Side-chain replacements in a nanobody against a Rho-binding antiterminator

The target is the Rho-binding antiterminator from Leptolyngbyaceae.

Target sequence: MSDYTPVSCGLQDKLEAIATLHRTAKITYQSDTDGTATTESKVVDIYASNGADYCKLGNGTIIRLDKLETIHAGGEQIL

Starting nanobody, numbered sequentially rather than by an antibody scheme: EVQLQASGGGFVQPGGSLRLSCAASGATSSLYTAGWFRQAPGKEREFVSAISRNGGHYHYYADSVKGRFTISRDNSKNTVYLQMNSLRAEDTATYYCAWSSRFRLSPDDAYWGQGTQVTVSS

Structure prediction before any mutation:
Amino acid sequence: MSDYTPVSCGLQDKLEAIATLHRTAKITYQSDTDGTATTESKVVDIYASNGADYCKLGNGTIIRLDKLETIHAGGEQIL
Amino acid sequence: EVQLQASGGGFVQPGGSLRLSCAASGATSSLYTAGWFRQAPGKEREFVSAISRNGGHYHYYADSVKGRFTISRDNSKNTVYLQMNSLRAEDTATYYCAWSSRFRLSPDDAYWGQGTQVTVSS
């Protein structure tokens, strides 16, 4: 937990746009249990907790923002 | 634990301006979005404006205040501001600041300040 460094303002802005526009994104991320994982879902929320930032996906997955590896939405590479 | 301190309300003539401020203290590292709601007597509390942590890129206004009100924030002071210009009688209300750990500012999930009265009357 204490190793979190906030991600760029640009990435946070893009995640907020995905959530606001209800877009589906294909996301790869570092999972705590399974190494690199891939999922495709809407981003339903972004929030701060205990000094770290997270996104919540429509399928229930929660990802700390610094664990995000790639994001594609609408044919565009966001991350 | 988050404590909010709002200020800047008052009495003003139509066409005038006021600037509201709301400072957050305490466990502020868990805060993301800040905003303003208002409630006129006999009416439900209504959304006015919100701004996400990144400041001026993502900010929102109710249609009734667009072009007249400007929201901003200073993250070094954990303070959100509402600059209210071209005030009208219908802007008369108690204004409440709200802070949330979430991007979406919901009344149910927010920390609330005490209200500050804005009265616009000739």

All structures and changes in binding below come from prediction, not measurement.

The first mutant is Arg102His, in CDR3, where the arginine forms a salt bridge with target Asp45 and lies against Tyr47. Given this replacement, the mutant is expected to surpass the starting design in binding, and it becomes the baseline. Histidine hydrogen-bonds to Asp45 and rests against both target residues, though binder Arg104 loses its bond to the target's Val44 backbone. A compact polar ring may fit here better than a long charged chain.

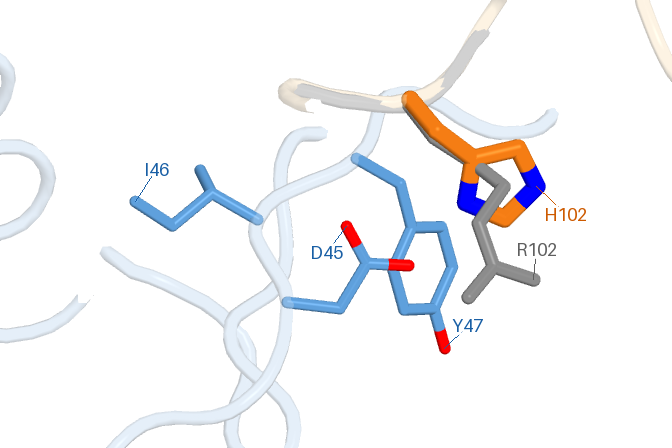
Arg102His, with the old side chain gray, the new one orange, and target Asp45, Ile46 and Tyr47 blue. The close-ups each come from a single predicted structure, whose polar contacts are dashed; a bond that most other predictions lack is treated as absent in the text.

Next door, Phe103Met replaces a residue that touches target Glu16 and Ile46 and pairs backbone to backbone with Ile46. With methionine introduced, predicted affinity holds about steady, so the baseline stays. Methionine keeps those contacts and adds target Ala19 and Asp45, while binder Arg104 loses its bond to Ala19. The gains and losses may cancel.

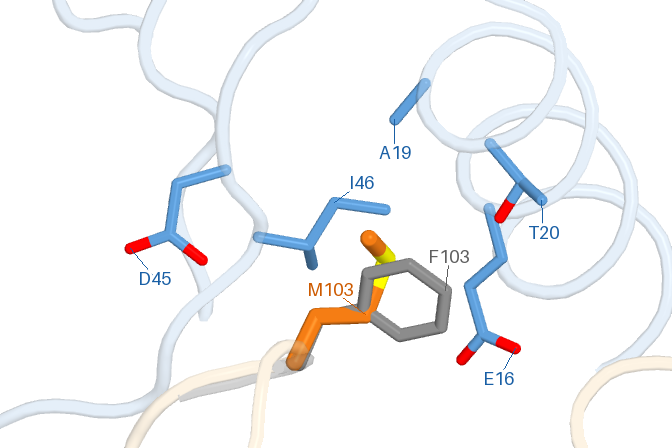
Phe103Met beside target Glu16, Ala19, Asp45 and Ile46.

Tyr32Ser, in CDR1, replaces a tyrosine that hydrogen-bonds to target Glu16 and sits against Glu16, Ile46 and Tyr47. Taken alone, it is predicted to bind far less tightly than the baseline. No reliable binding arrangement emerges. Serine is probably too short to fill the ring's space or put a hydroxyl in the same spot.

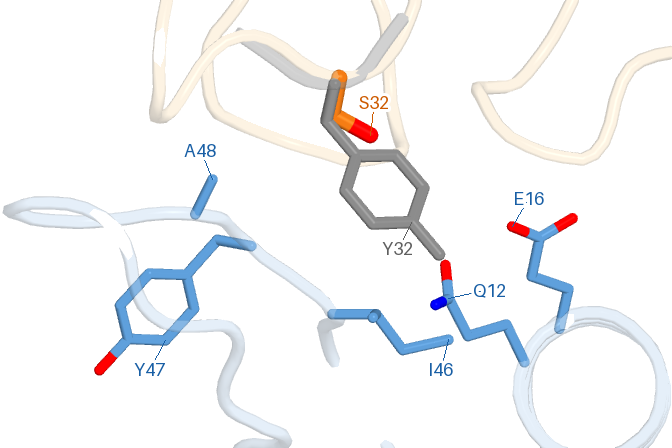
Tyr32Ser overlaid on the earlier pose, with target Glu16, Ile46 and Tyr47.

Phe103Leu returns to the ring lying against target Glu16 and Ile46. With leucine applied, modelled binding is enhanced, and the baseline becomes Arg102His+Phe103Leu. Leucine keeps the same contacts. Elsewhere, binder Tyr32 trades target Tyr47 for Ala48, binder Asn54 switches its hydrogen bond from target Gln12 to Asp13, and binder Arg104 reaches the target's Thr20 backbone. A smaller hydrophobic group may let its neighbors settle better.

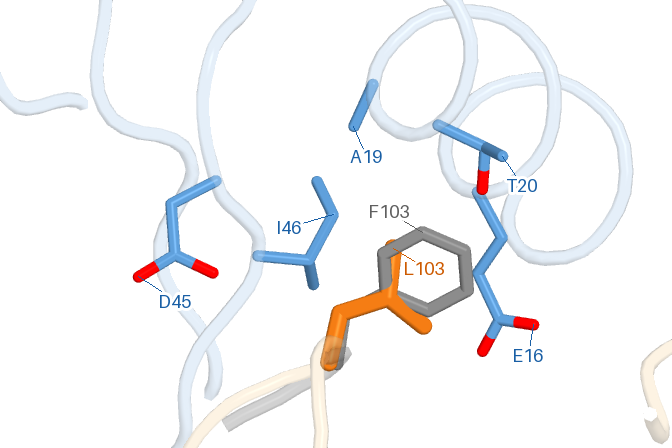
Phe103Leu beside target Glu16, Ala19, Thr20 and Ile46.

Arg104Thr changes a CDR3 arginine that hydrogen-bonds to target His22 and the backbones of Ala19, Thr20 and Val44. In this mutant, the computed bond with the target is weaker than in the baseline. Threonine only grazes target Asp45, and likely lacks the reach to span the arginine's partners.

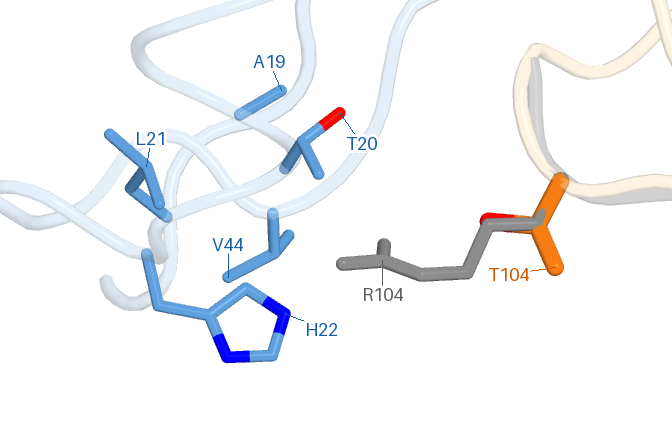
Arg104Thr with target Ala19, Thr20, His22 and Val44.

In CDR2, Arg53Thr replaces the salt-bridge partner of target Asp53, which happens to share its number. Given threonine, the mutant is expected to fall far short of the baseline in binding. The nanobody cannot be placed with confidence, which suggests that the charge pair helps anchor it.

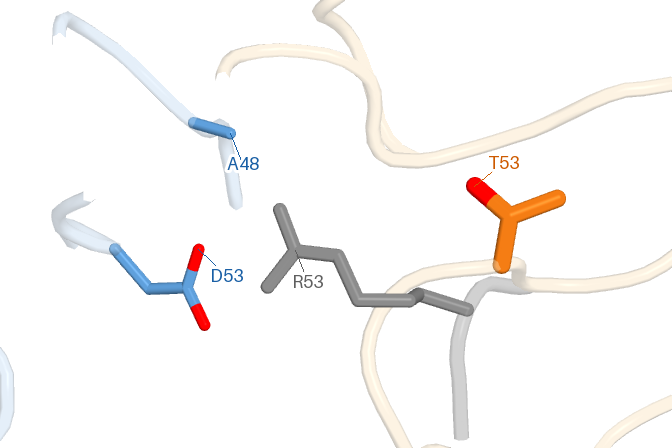
Arg53Thr overlaid on the earlier pose, with target Ala48 and Asp53.

Ser101Trp alters a CDR3 residue whose backbone hydrogen-bonds to that of target Ala48. With tryptophan introduced, predicted affinity falls sharply below the baseline. The backbone bond survives, binder Tyr32 leaves Ala48, and binder Tyr58 meets target Thr20. These small shifts hardly explain the loss, though a bulky ring may crowd the neighboring loops.

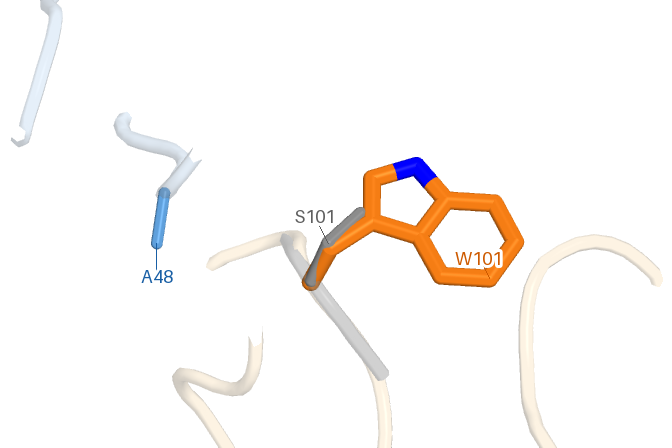
Ser101Trp beside target Ala48.

Ser30Gly removes a CDR1 side chain that hydrogen-bonds to the backbone of target Asn50. On its own, it yields a mutant predicted to bind less tightly than the baseline. Glycine merely brushes target Ala48, which binder Tyr32 no longer touches, and binder Arg104 lets go of target Val44. The missing hydroxyl is a plausible cause.

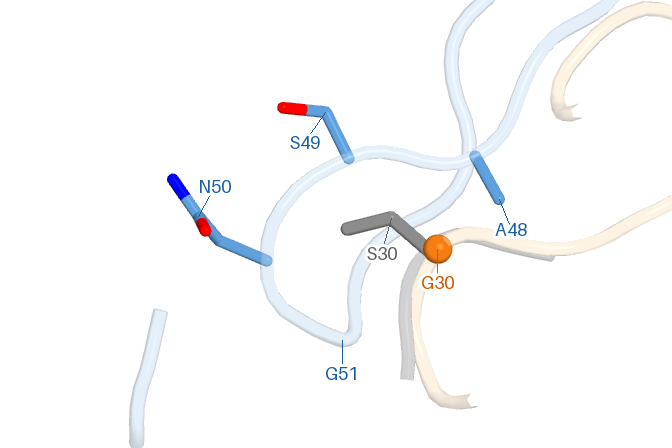
Ser30Gly with target Ala48, Ser49, Asn50 and Gly51.

Ser52Thr adds a methyl group to a CDR2 serine that hydrogen-bonds to target Glu16. With threonine applied, binding is expected to be maintained, and the baseline keeps serine. Threonine retains the bond and also presses against Glu16, while binder Leu103 gains target Ala19 and binder Tyr32 loses target Ala48. The preserved hydroxyl seems to be what matters.

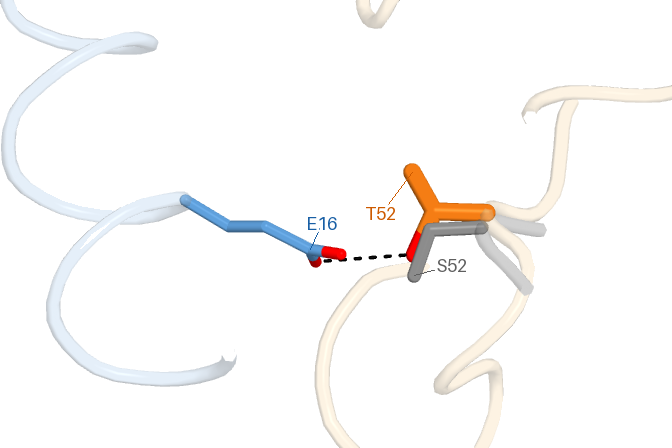
Ser52Thr beside target Glu16.

Ser101Tyr revisits the serine paired with the target's Ala48 backbone. In this mutant, the modelled association is much weaker than in the baseline. The pairing persists, but tyrosine adds no contact, binder Ser30 loses target Asn50, and binder Tyr32 loses Ala48. As with tryptophan, a large ring here may disturb CDR1.

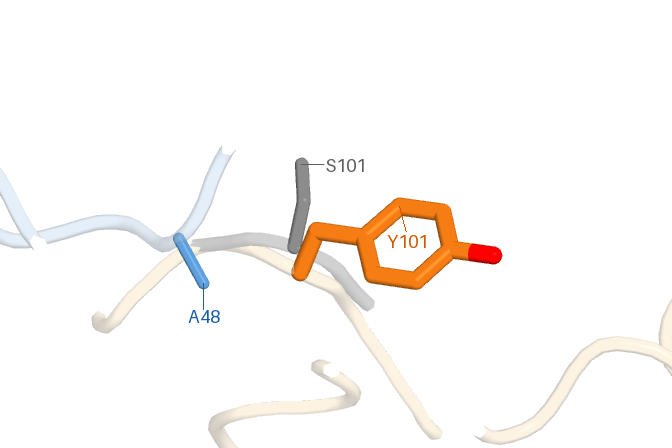
Ser101Tyr beside target Ala48.

Arg53Val puts a branched hydrophobic residue in place of the arginine paired with target Asp53. Given valine, the mutant is expected to trail the baseline in binding by a wide margin. As with threonine, there is no trustworthy pose, consistent with a need for positive charge or reach at this position.

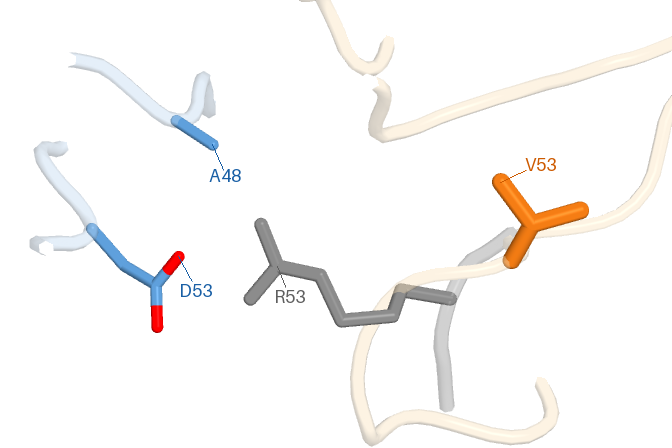
Arg53Val with target Ala48 and Asp53.

Ser52Asn exchanges the hydroxyl bonded to target Glu16 for an amide. With asparagine introduced, computed affinity drops far below the baseline. It still bonds to Glu16, but binder Tyr32 loses target Ala48, and binder Arg104 loses target Thr20 and Val44. Since threonine is tolerated, the longer reach of the amide may be pushing the surfaces out of alignment.

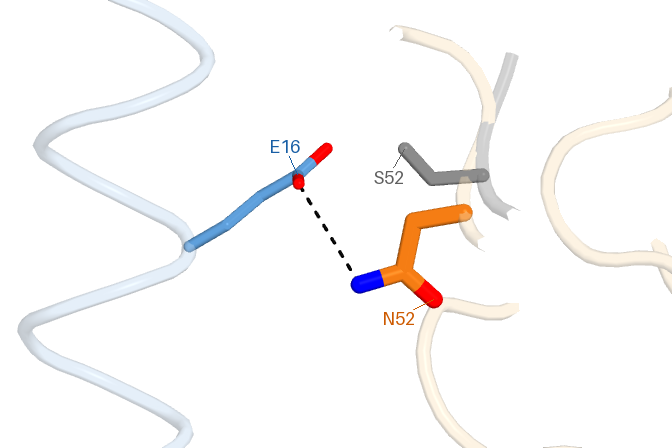
Ser52Asn beside target Glu16.

His102Tyr changes the ring that hydrogen-bonds to target Asp45 and lies against Asp45 and Tyr47. By itself, this replacement is predicted to loosen binding relative to the baseline. Tyrosine touches both residues but makes no hydrogen bond, and contacts gained by binder Tyr58, Tyr60 and Arg104 apparently do not compensate. A polar link to Asp45, which arginine and histidine both supply, probably matters.

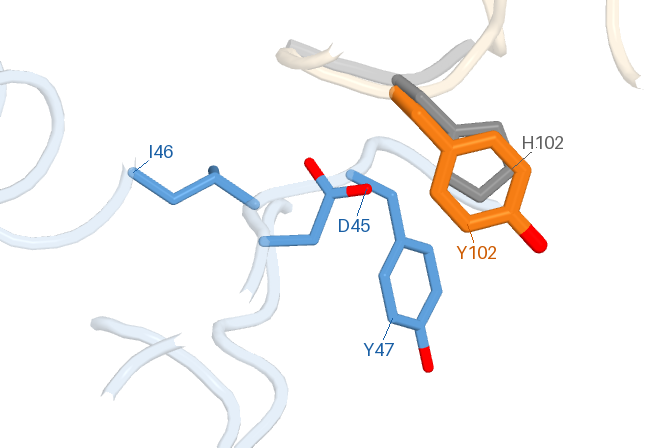
His102Tyr with target Asp45, Ile46 and Tyr47.

Tyr32Lys replaces a tyrosine that now hydrogen-bonds to target Gln12 and Glu16 and nestles among Glu16, Ile46, Ala48 and Asp53. With lysine applied, predicted binding is greatly reduced from the baseline. The complex is too uncertain to read contacts from. Despite the nearby acids, a flexible cation seems no substitute for the ring.

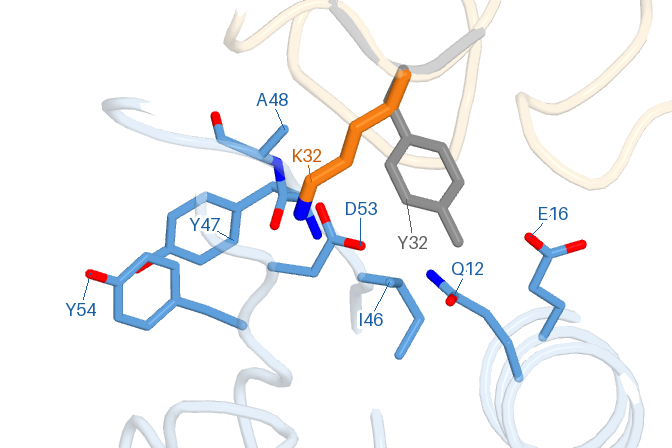
Tyr32Lys overlaid on the earlier pose, with target Gln12, Glu16, Ile46 and Asp53.

Tyr32Arg puts a guanidinium group in the same spot, where tyrosine contacts target Gln12, Glu16 and their neighbors. In this mutant, the computed hold on the target is far weaker than in the baseline. Arginine bonds to Gln12 and forms salt bridges with target Glu16 and Asp53. However, binder Arg53 loses its own bridge, and binder Ser30 and Ser101 lose their hydrogen bonds. The newcomer may compete for Asp53, so attractive new contacts can cost more than they bring.

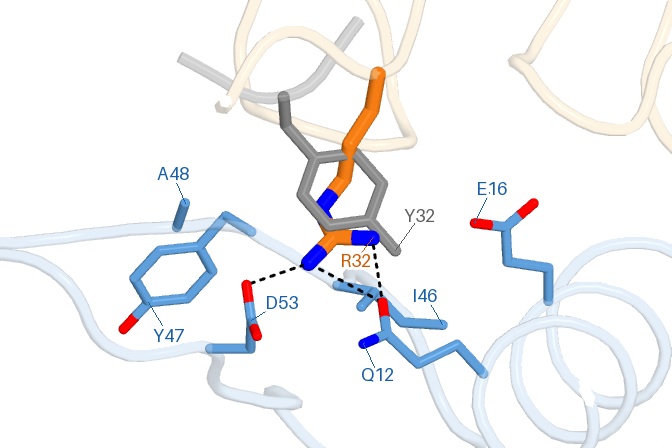
Tyr32Arg with target Gln12, Glu16, Ile46, Tyr47 and Asp53.

Arg53Lys changes the basic group facing target Asp53. Taken alone, this mutant is predicted to bind more tightly than the baseline, which becomes Arg53Lys+Arg102His+Phe103Leu. Lysine keeps the salt bridge and binder Tyr32 regains target Tyr47, although binder Arg104 loses contacts with target Ala19, Thr20 and His22. The contacts do not clearly explain the gain, but a slimmer cation may leave Tyr32 more room.

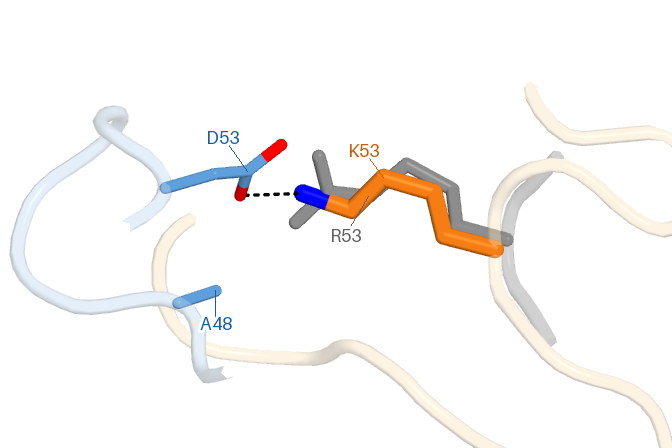
Arg53Lys with target Ala48 and Asp53.

Asn54Asp alters a CDR2 amide that touches target Cys9 and Gln12 and hydrogen-bonds to Asp13 and the Cys9 backbone. With aspartate introduced, modelled affinity falls steeply from the new baseline. The nanobody shifts position, and the aspartate finds no lasting partner. Its side chain cannot donate hydrogen bonds and is probably repelled by Asp13.

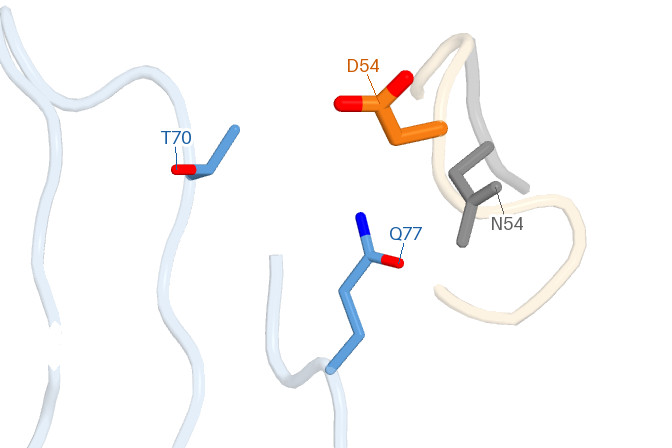
Asn54Asp with the earlier binder overlaid on the new pose, showing target Thr70 and Gln77.

Ser30Arg lengthens the side chain bonded to the target's Asn50 backbone. Given arginine, the mutant is expected to bind far more weakly than the baseline. Arginine only skims target Ala48 and Asn50. Binder Ser29 loses its backbone bond to target Gly51, and binder Tyr32 loses target Gln12 and Ala48. Together with the glycine result, this suggests that the spot suits a small hydrogen-bonding residue.

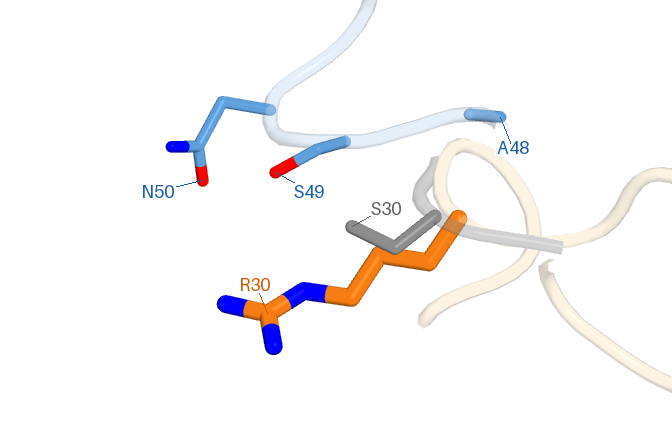
Ser30Arg with target Ala48, Ser49 and Asn50.

Leu103Lys replaces the leucine that rests on target Glu16 and Ile46 and bonds through its backbone to Asp45 and Ile46. With lysine applied, computed binding is much reduced from the baseline. Lysine keeps the side-chain contacts, touches target Ala19 and hydrogen-bonds to Thr20, but binder Asn54 comes away from target Cys9 and Gln12. Since phenylalanine, methionine and leucine are all accepted, the likely cost is partly burying a charge.

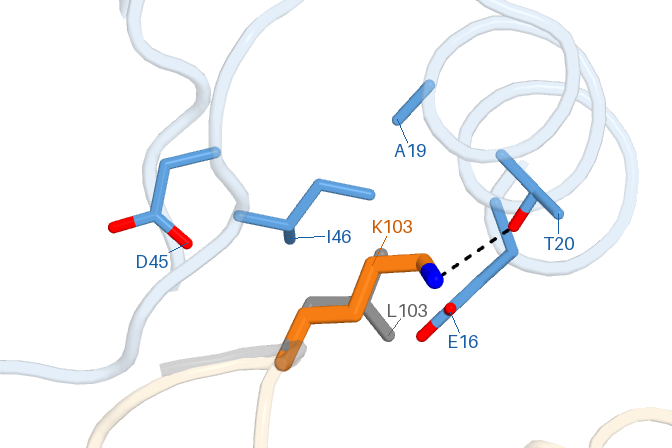
Leu103Lys with target Glu16, Ala19, Thr20 and Ile46.

The best design overall is Arg53Lys+Arg102His+Phe103Leu. It is predicted to bind far better than the starting nanobody, and its interface is modelled with confidence.

Final sequence: EVQLQASGGGFVQPGGSLRLSCAASGATSSLYTAGWFRQAPGKEREFVSAISKNGGHYHYYADSVKGRFTISRDNSKNTVYLQMNSLRAEDTATYYCAWSSHLRLSPDDAYWGQGTQVTVSS

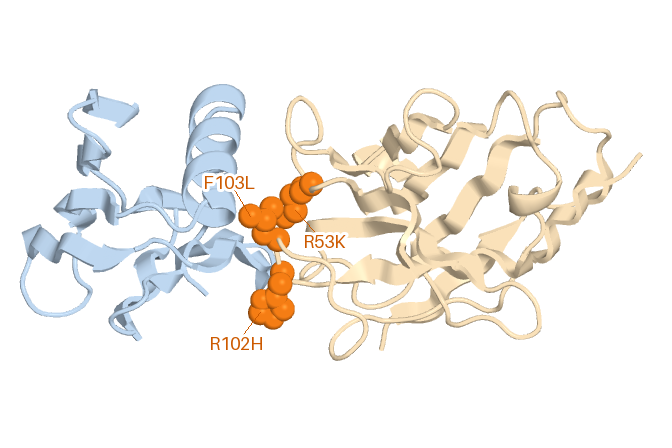
The final complex, with the target pale blue, the binder pale orange, and side chains that differ from the start as orange spheres.

For this target, the predictions favor a binder that meets its acidic residues with well-sized polar groups and pairs backbones with the strand at Ile46 and Ala48. On the binder, Tyr32 appears central, combining ring contacts with hydrogen bonds to target Gln12 and Glu16. Position 53 wants a positive charge facing target Asp53, preferably lysine. Position 102 does best with histidine, which both touches and hydrogen-bonds to target Asp45, and position 103 wants a hydrophobic side chain, with leucine the best of those tried.

Around that core, the predictions favor serine at binder positions 30 and 101, serine or threonine at 52, and a neutral hydrogen-bond donor such as asparagine at 54. Arginine is preferred to threonine at 104, though it is not among the final interface contacts. Avoid bulky residues at 30 and 101, asparagine at 52, short neutral residues at 53, an acid at 54, and loss of the ring at 32. Do not add positive charge simply because the site is acidic: at 30, 32 and 103, it sharply weakens predicted binding.